# A minibinder against Cyclobacterium ribonuclease P protein

The starting design is a 66-residue minibinder with two helices joined by a long loop. Its target is the protein component of ribonuclease P from Cyclobacterium.

Target sequence: MRNCKFSKDERLHSKKSIKELFDKGSSFFLYPFKVICLDQEAAAENQILVSVSKRKLRKAVHRNYIKRRVKEAYRLNKFLLEEPGVTKKLIALVYVSQELMGYHKIEPKVKKILQKIPKAKFPKNE

Starting binder: SPKEEFNEGLEELFRRIVEYLEERFGIELPQSFELDEEISPEDALESFVDMVKDLFKQVIRLLEEQ

Backbone model:
């Protein structure tokens, strides 16, 4: 049974962890996202940060529009991260488009990203 | 189209850079670079440069750990 809840434990909030993710993580690009990942062996859950480029979307209402749709796509598809033997991760999804994409464009991209993450090797957070 | 060819060229070039660095240094690099038809060549190039910088920063980090 899929768990589609997006709990507080799955949200990346710690300033220390965010810094470690951006300093030590490895990235890949799948338009409209830059994706940054860092393996976190001791973590109970994957933790995600959804970020929207202020340079690309200046209005907060537009950034929140995108954030909500990206978070919804993640919530419904995060089960794809659950594979036997796959380490929990710190994940950043950084939206870098100027376009206000609707859910129908965002969701397939997020789904494809979540399919790629378990198959790739990332640095370990030590 | 010329725009699509440019964008596809950036994707191919990124893949070749990753393959070269992996072979040259005997390391694994998870980085990849995928575009689509909706991105402008200017935005694609901006993202390409950013990703190449990230790629080389990781190479430098890995070499310092050896």
């Amino acid at each position: 049974m899929r768990n589609c809840k997006f709990s507080k434990d799955e949200r990346l909030h710690s300033k220390k962890s965010i810094k470690e993710l951006f300093d030590k993580g490895s990235s890949f690009f799948l338009y409209p996202f830059k994706v940054i990942c860092l393996d976190q062996e001791a973590a109970a859950e994957n933790q995600i940060l959804v970020s929207v480029s202020k340079r690309k979307l200046r209005k907060a209402v537009h950034r929140n529009y995108i954030k909500r749709r990206v978070k919804e796509a993640y919530r419904l598809n995060k089960f794809l991260l659950e594979e036997p033997g796959v380490t929990k991760k710190l994940i950043a999804l950084v939206y870098v488009s100027q376009e206000l994409m609707g859910y129908h464009k965002i969701e397939p991209k997020v789904k494809k990203i979540l399919q790629k993450i378990p198959k790739a090797k990332f640095p370990k957070n030590e | 189209s010329p725009k699509e060819e440019f964008n596809e060229g950036l994707e191919e070039l990124f893949r070749r850079i990753v393959e070269y660095l992996e072979e040259r240094f005997g390391i694994e690099l998870p980085q990849s670079f995928e575009l689509d038809e909706e991105i402008s060549p200017e935005d694609a190039l901006e993202s390409f440069v950013d990703m190449v910088k990230d790629l080389f920063k990781q190479v430098i980090r890995l070499l310092e750990e050896q």

The binder's loop runs along a target strand, where Ser32 and Glu34 make backbone hydrogen bonds to target Phe29. Acidic loop residues reach the lysines of a target helix. The binder's second helix lays Met51 against the same strand and forms salt bridges with target Lys34, Arg55 and Lys56.

All structures and binding outcomes here are computed, and none has been checked by experiment. Replacements are always in the binder, and each variant is built on and compared with the baseline, the best design up to that point.

## The loop along the target strand

The variant p.Gln31Arg/p.Ser32Ala/p.Arg61Lys is predicted to bind worse than the starting design. Ala32 keeps the backbone bond and touches target Phe28, but has no hydroxyl to bond with target Lys116. Arg31 finds no steady partner, and Lys61 loses arginine's hydrogen bond to the backbone of target Asp23.

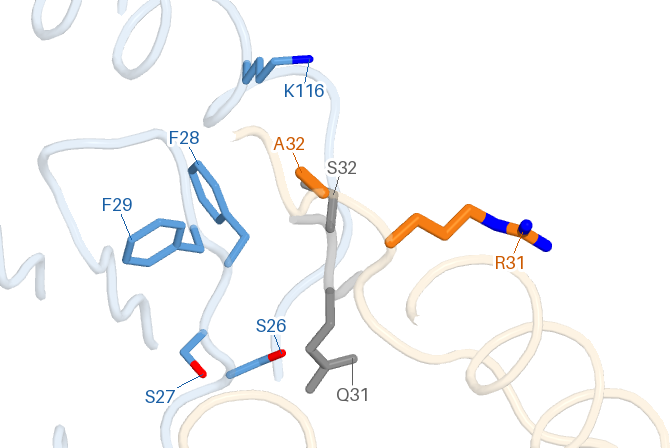
Replacements p.Ser32Ala and p.Gln31Arg near target Ser26 to Phe29 and Lys116, with old side chains gray, new ones orange and target residues blue. The close-ups each come from a single predicted structure, whose polar contacts are dashed; the text follows the consensus of the predictions, so the two can differ.

With p.Leu35Val/p.Gln58Glu, computed binding goes up, and this variant becomes the baseline. Val35 rests on target Phe29 as leucine did, and Glu58 keeps the hydrogen bond to target Ser26. These contacts leave the gain unexplained, although extra negative charge may suit so basic a target.

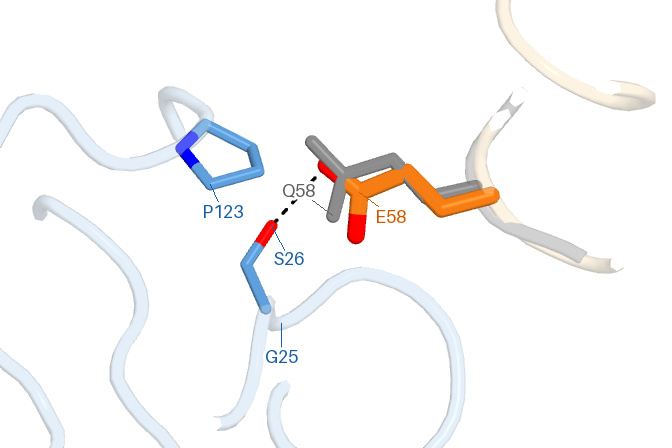
Replacement p.Gln58Glu beside target Gly25, Ser26 and Pro123.

Predicted affinity is much lower for p.Pro30Asp/p.Phe33Tyr. Pro30 sits against target Ser26 and Phe122, whereas Asp30 touches Lys121 instead. Tyr33 still meets target Phe29, but Glu34 slips off target Leu30 and Glu58 loses its hydrogen bond. Removing the rigid proline may let the loop shift, though the added tyrosine hydroxyl could also contribute.

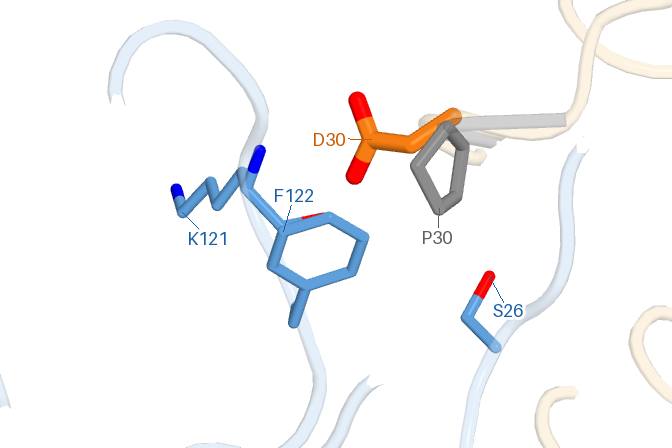
Replacement p.Pro30Asp with target Ser26, Lys121 and Phe122.

The combination p.Val35Ile/p.Glu58Ser/p.Arg61Pro is predicted to be neutral, so the baseline stands. Ile35 leaves target Phe29, positions 58 and 61 lose their contacts, and Ser32 releases target Lys116. Meanwhile, binder Glu37 settles on target Tyr31 and takes over Asp36's salt bridge to target Lys109. Glu38 also moves away from the like charge of target Glu99, and these gains may offset the losses.

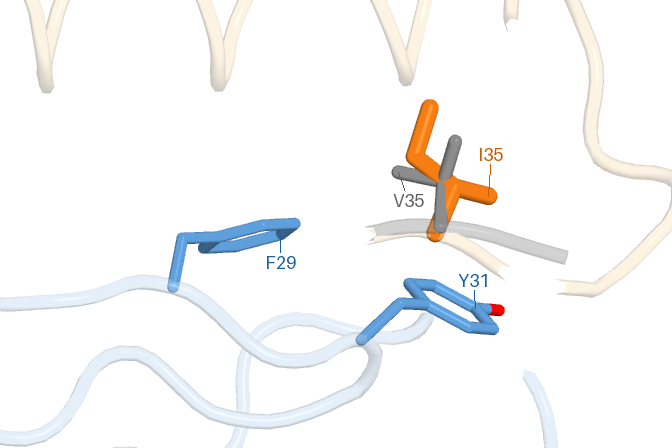
Replacement p.Val35Ile near target Phe29 and Tyr31.

In silico, p.Ser32Gln/p.Ile39Trp underperforms. Gln32 preserves serine's hydrogen bonds and adds packing against target Lys116. Ile39 meets only target Tyr31, while Trp39 also reaches Phe29 and Val96. The contacts do not explain the decline, but they show that touching more of the target is no guarantee of improvement.

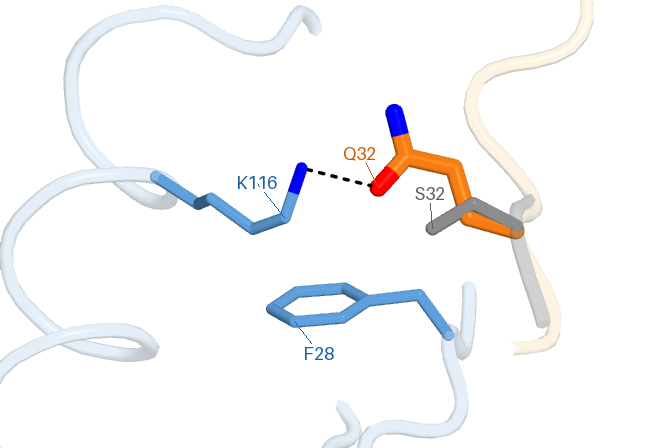
Replacement p.Ser32Gln with target Phe28 and Lys116.

## The second helix and neighbouring loop contacts

Computed binding drops sharply with p.Asp36Glu/p.Glu58Arg/p.Arg61Leu. Glu36 keeps the salt bridge to target Lys109, and Arg58 still bonds to target Ser26 while reaching Pro123. Leu61 cannot make arginine's hydrogen bond and only grazes target Asp23. Since the earlier Pro61 variant tolerates losing that bond, the charge reversal at 58 is a plausible contributor.

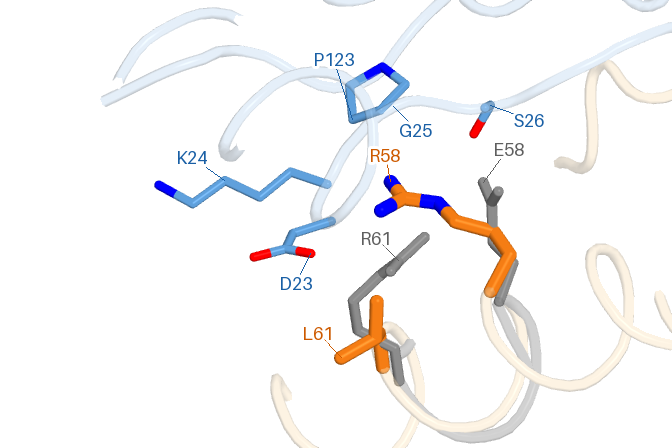
Replacements p.Glu58Arg and p.Arg61Leu with target Asp23 to Ser26 and Pro123.

The pair p.Asp50Tyr/p.Glu58Gln is predicted to be strongly deleterious. Tyr50 packs against target Lys34 and hydrogen-bonds to it, but Asp50's salt bridge is gone. Gln58 restores the starting residue and keeps the bond to target Ser26. Both replacements remove a negative charge, which probably matters on this basic surface.

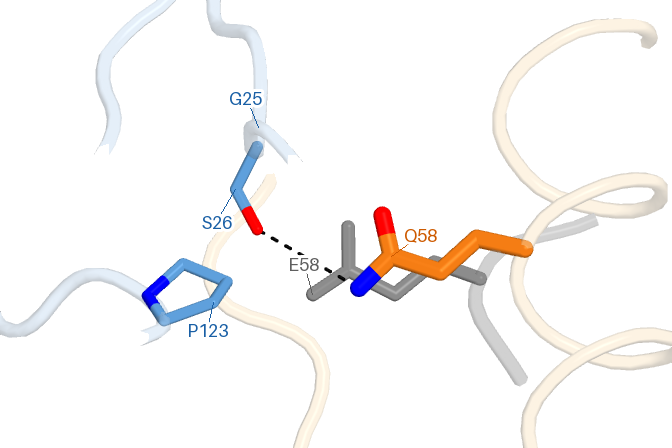
Replacement p.Glu58Gln beside target Gly25, Ser26 and Pro123.

For p.Glu28Leu/p.Phe33Gln, predicted affinity is far lower, and no reliable bound arrangement emerges. In the baseline, Glu28 pairs with target Lys121 and Phe33 lies against target Phe29. Leucine cannot form that salt bridge, and polar glutamine is a poor substitute for an aromatic ring, so either could be responsible.

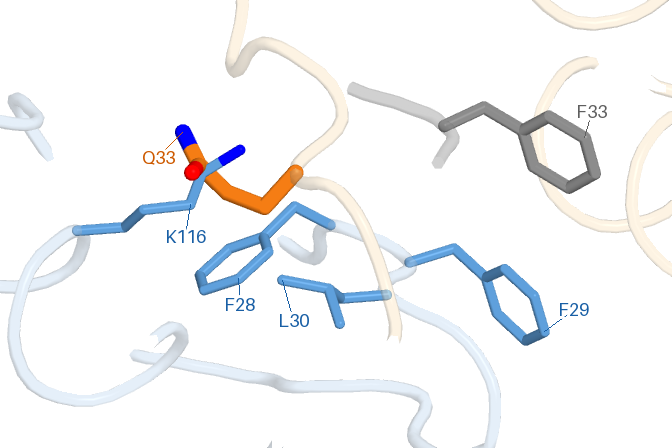
Replacement p.Phe33Gln laid onto the baseline's pose, with target Phe28, Phe29, Leu30 and Lys116.

The variant p.Ser47Ile/p.Asp54Arg is predicted to bind worse. Ile47 contacts target Phe29 as serine did. Arg54 gives up the salt bridge with target Lys34 and instead bonds to target Ser27 and the backbone of Phe22. Those bonds may not compensate for putting a positive charge near the lysine.

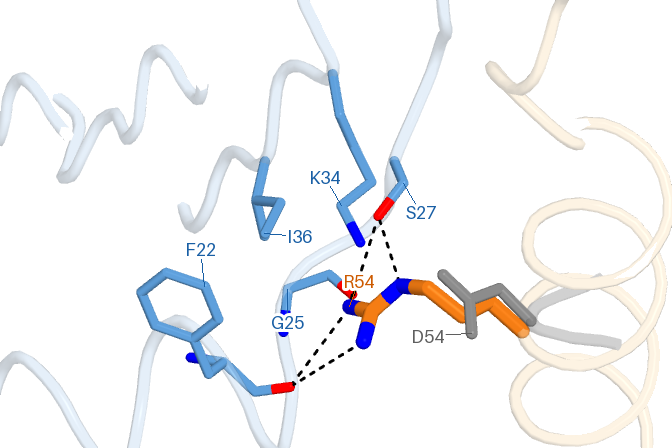
Replacement p.Asp54Arg among target Phe22, Gly25, Ser27, Lys34 and Ile36.

## Side chains around the strand pairing

Computed binding goes down with p.Pro30Gly/p.Glu34Ile. Gly30 loses proline's packing, and Glu58 loses its bond to target Ser26. Ile34 keeps the backbone bonds to target Phe29 and Tyr31 and the contact with Leu30, but cannot form salt bridges with target Lys112 and Lys116. Backbone pairing alone seems insufficient to maintain the predicted affinity.

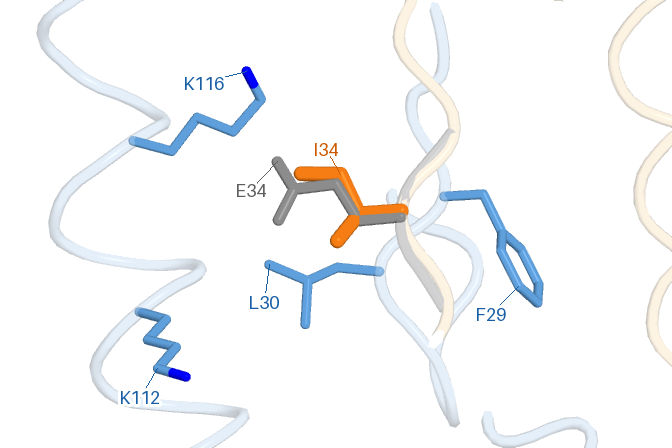
Replacement p.Glu34Ile with target Phe29, Leu30, Lys112 and Lys116.

The variant p.Pro30Arg/p.Glu34His/p.Arg61Pro underperforms by a wide margin in silico. Of glutamate's contacts, His34 retains only the backbone bond to target Phe29. Arg30 trades target Phe122 for Pro123, Pro61 has no steady contact, and Ser32 loses target Lys116. Because Pro61 also occurs in a neutral variant, the loop replacements are the likelier cause.

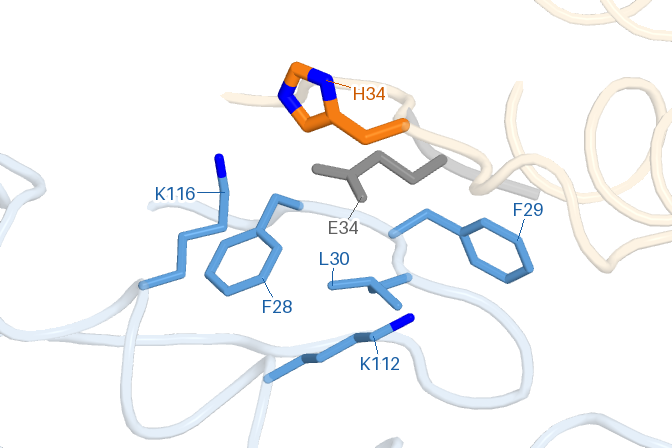
Replacement p.Glu34His with target Phe28, Phe29, Leu30, Lys112 and Lys116.

Predicted affinity is higher with p.Glu23Lys/p.Gln31Ala/p.Ser47Ala, and all three replacements enter the baseline. Position 23, in the first helix, has no steady target contact before or after. Ala31 brushes the target strand much as glutamine did, Ala47 stays on target Phe29, and Glu58 gains packing against target Ser26. Alanine favors helices and may suit the aromatic neighbor better than serine, but no single replacement can be credited.

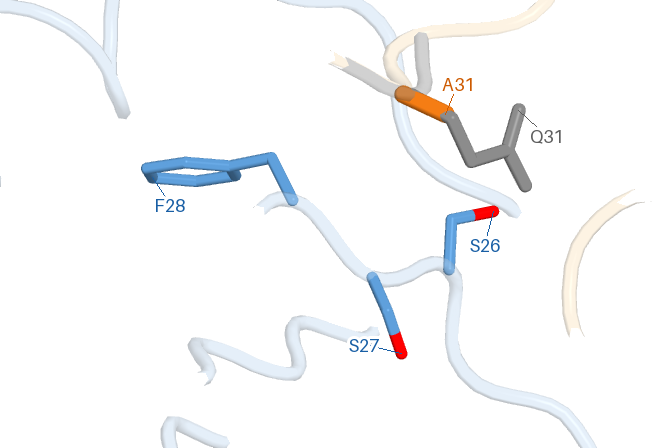
Replacement p.Gln31Ala alongside target Ser26, Ser27 and Phe28.

The combination p.Ser32Phe/p.Glu46Asp/p.Met51Lys is predicted to bind far worse, and the binder has no dependable placement. Met51 normally fits against target Ser27, Phe28, Phe29 and Lys34, where a positive charge would probably be unwelcome. Phe32 also lacks the hydroxyl that bonds to target Lys116, and the shorter Asp46 may struggle to reach target Arg55 and Lys56.

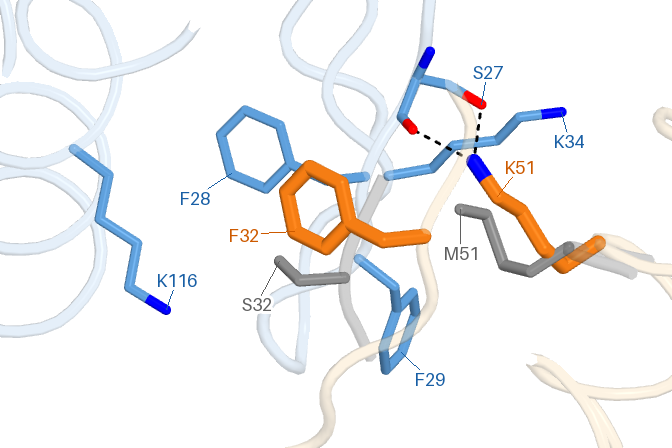
Replacements p.Ser32Phe and p.Met51Lys with target Ser27 to Phe29, Lys34 and Lys116.

## The interface rim and the loop

With p.Asp36Gln/p.Arg61Phe, computed binding falls steeply. Uncharged Gln36 loses the salt bridge to target Lys109. Arg61 bonds to the backbone of target Lys24 in this baseline, whereas Phe61 only skims that residue. Asp54 gains a hydrogen bond to target Ser27, apparently too little to offset these polar losses.

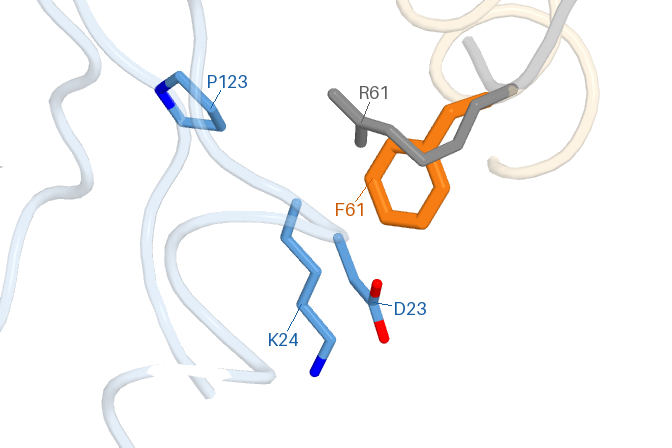
Replacement p.Arg61Phe near target Asp23, Lys24 and Pro123.

The pair p.Val35Gly/p.Arg61Ile is predicted to be highly deleterious. Gly35 has no side chain to rest on target Phe29 and probably makes the loop more flexible. Ile61 lies against target Asp23 but cannot supply arginine's hydrogen bond to the target backbone.

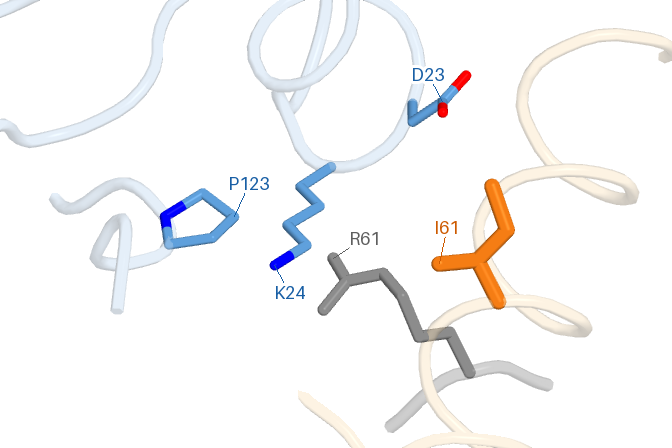
Replacement p.Arg61Ile near target Asp23, Lys24 and Pro123.

Predicted affinity is essentially unchanged by p.Glu8Arg/p.Ala31Glu/p.Lys53Ser, which is not carried forward. Positions 8 and 53 have no steady target contact with either side chain. Glu31, like alanine, only brushes the target strand, consistent with a position that contributes little directly.

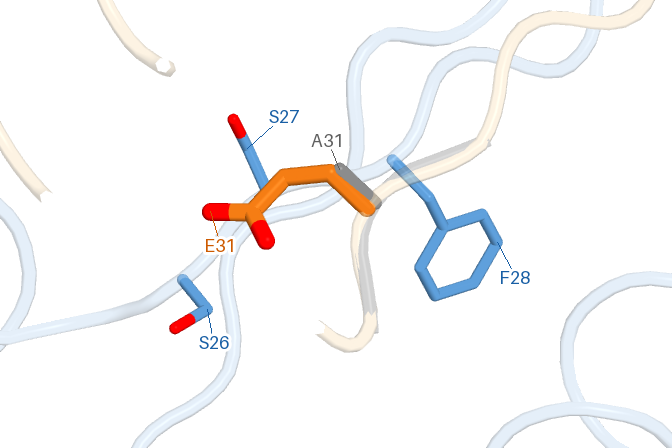
Replacement p.Ala31Glu alongside target Ser26, Ser27 and Phe28.

The variant p.Pro30Lys/p.Phe33Asn/p.Glu34Met is predicted to bind much worse and yields no trustworthy pose. It removes the proline lying against target Ser26, Lys121 and Phe122, the ring on target Phe29, and the carboxylate paired with target Lys112 and Lys116. Together, these changes probably undermine the loop's hold on the strand.

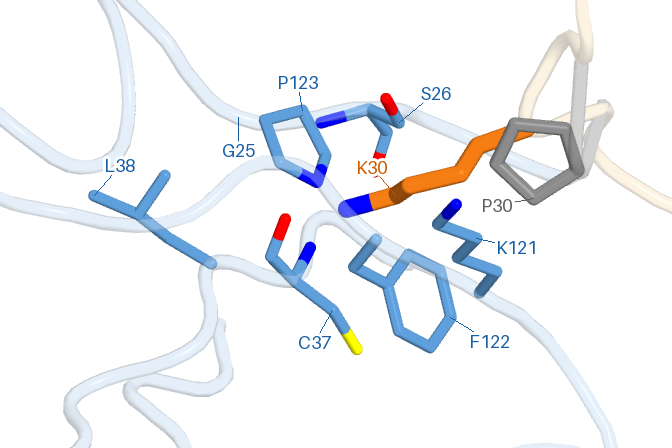
Replacement p.Pro30Lys laid onto the baseline's pose, with target Gly25, Ser26, Cys37, Leu38 and Lys121 to Pro123.

Computed binding holds about level with p.Lys57Arg/p.Glu64Ala, and the baseline is retained. Both positions lie in the second helix, and neither engages the target steadily before or after replacement, which fits the lack of effect.

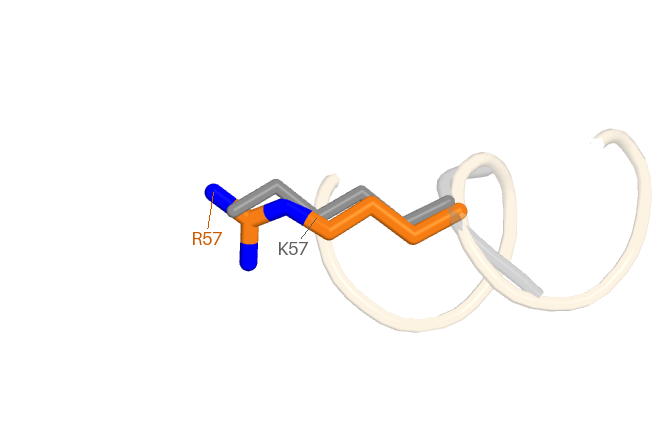
Replacement p.Lys57Arg, with no target residue close enough to be drawn.

Finally, p.Phe33Leu/p.Asp36Ser/p.Glu58Tyr underperforms in silico. Leu33 preserves hydrophobic contact with target Phe29, but Ser36 loses the salt bridge to target Lys109. Tyr58 leaves target Ser26 for Pro123, and Arg61 loses its backbone bond, while Asp54 gains a bond to target Ser27. Once again, the decline accompanies the removal of acidic side chains.

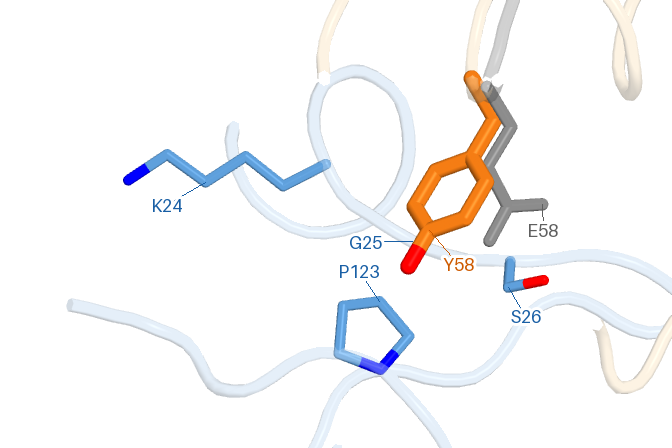
Replacement p.Glu58Tyr with target Lys24, Gly25, Ser26 and Pro123.

## The whole interface

The best design overall carries p.Glu23Lys/p.Gln31Ala/p.Leu35Val/p.Ser47Ala/p.Gln58Glu. It is predicted to bind better than the starting design, and its interface is modelled with confidence.

Final binder: SPKEEFNEGLEELFRRIVEYLEKRFGIELPASFEVDEEISPEDALEAFVDMVKDLFKEVIRLLEEQ

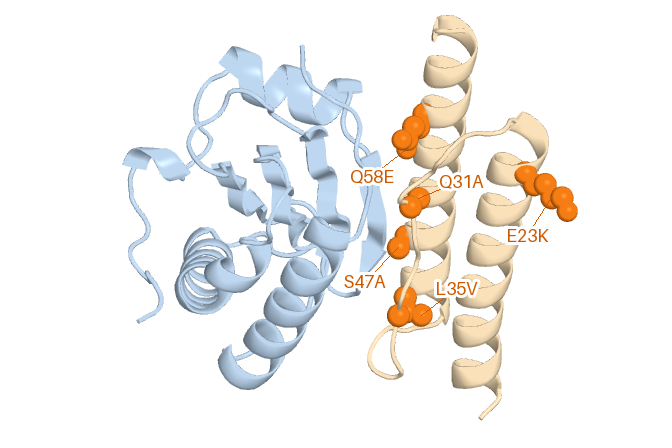
The whole final complex, with the target pale blue, the binder pale orange and side chains that differ from the start as orange spheres.

Every variant combines replacements, so preferences at single positions remain inferences. The predictions favor a loop that pairs with the target strand through the backbones of binder Ser32 and Glu34, with Pro30 packed against target Ser26 and Phe122. Around target Phe29, they favor nonpolar side chains: Phe33, Val35, a small Ala47 and Met51, with Ile39 on the adjacent target Tyr31.

Around this patch, the predictions favor acids facing the target's basic residues. Binder Glu34 meets target Lys112 and Lys116, Asp36 meets Lys109, and Glu38 meets Lys105. On the second helix, Asp43 and Glu46 face the target loop bearing Arg55 and Lys56, while Asp50 and Asp54 share target Lys34. Glu58 and Arg61 add hydrogen bonds at the rim, although one variant loses both without a predicted cost. Binder positions 8, 53, 57 and 64 appear tolerant.

The changes to avoid, by these predictions, are removing Pro30, putting polar or charged residues at 33 or 51, stripping the side chain from 35, and neutralizing or reversing the acids that pair with target lysines. Larger side chains that merely add contact, and hydrophobic ones at 61, bring no predicted benefit in the combinations tried.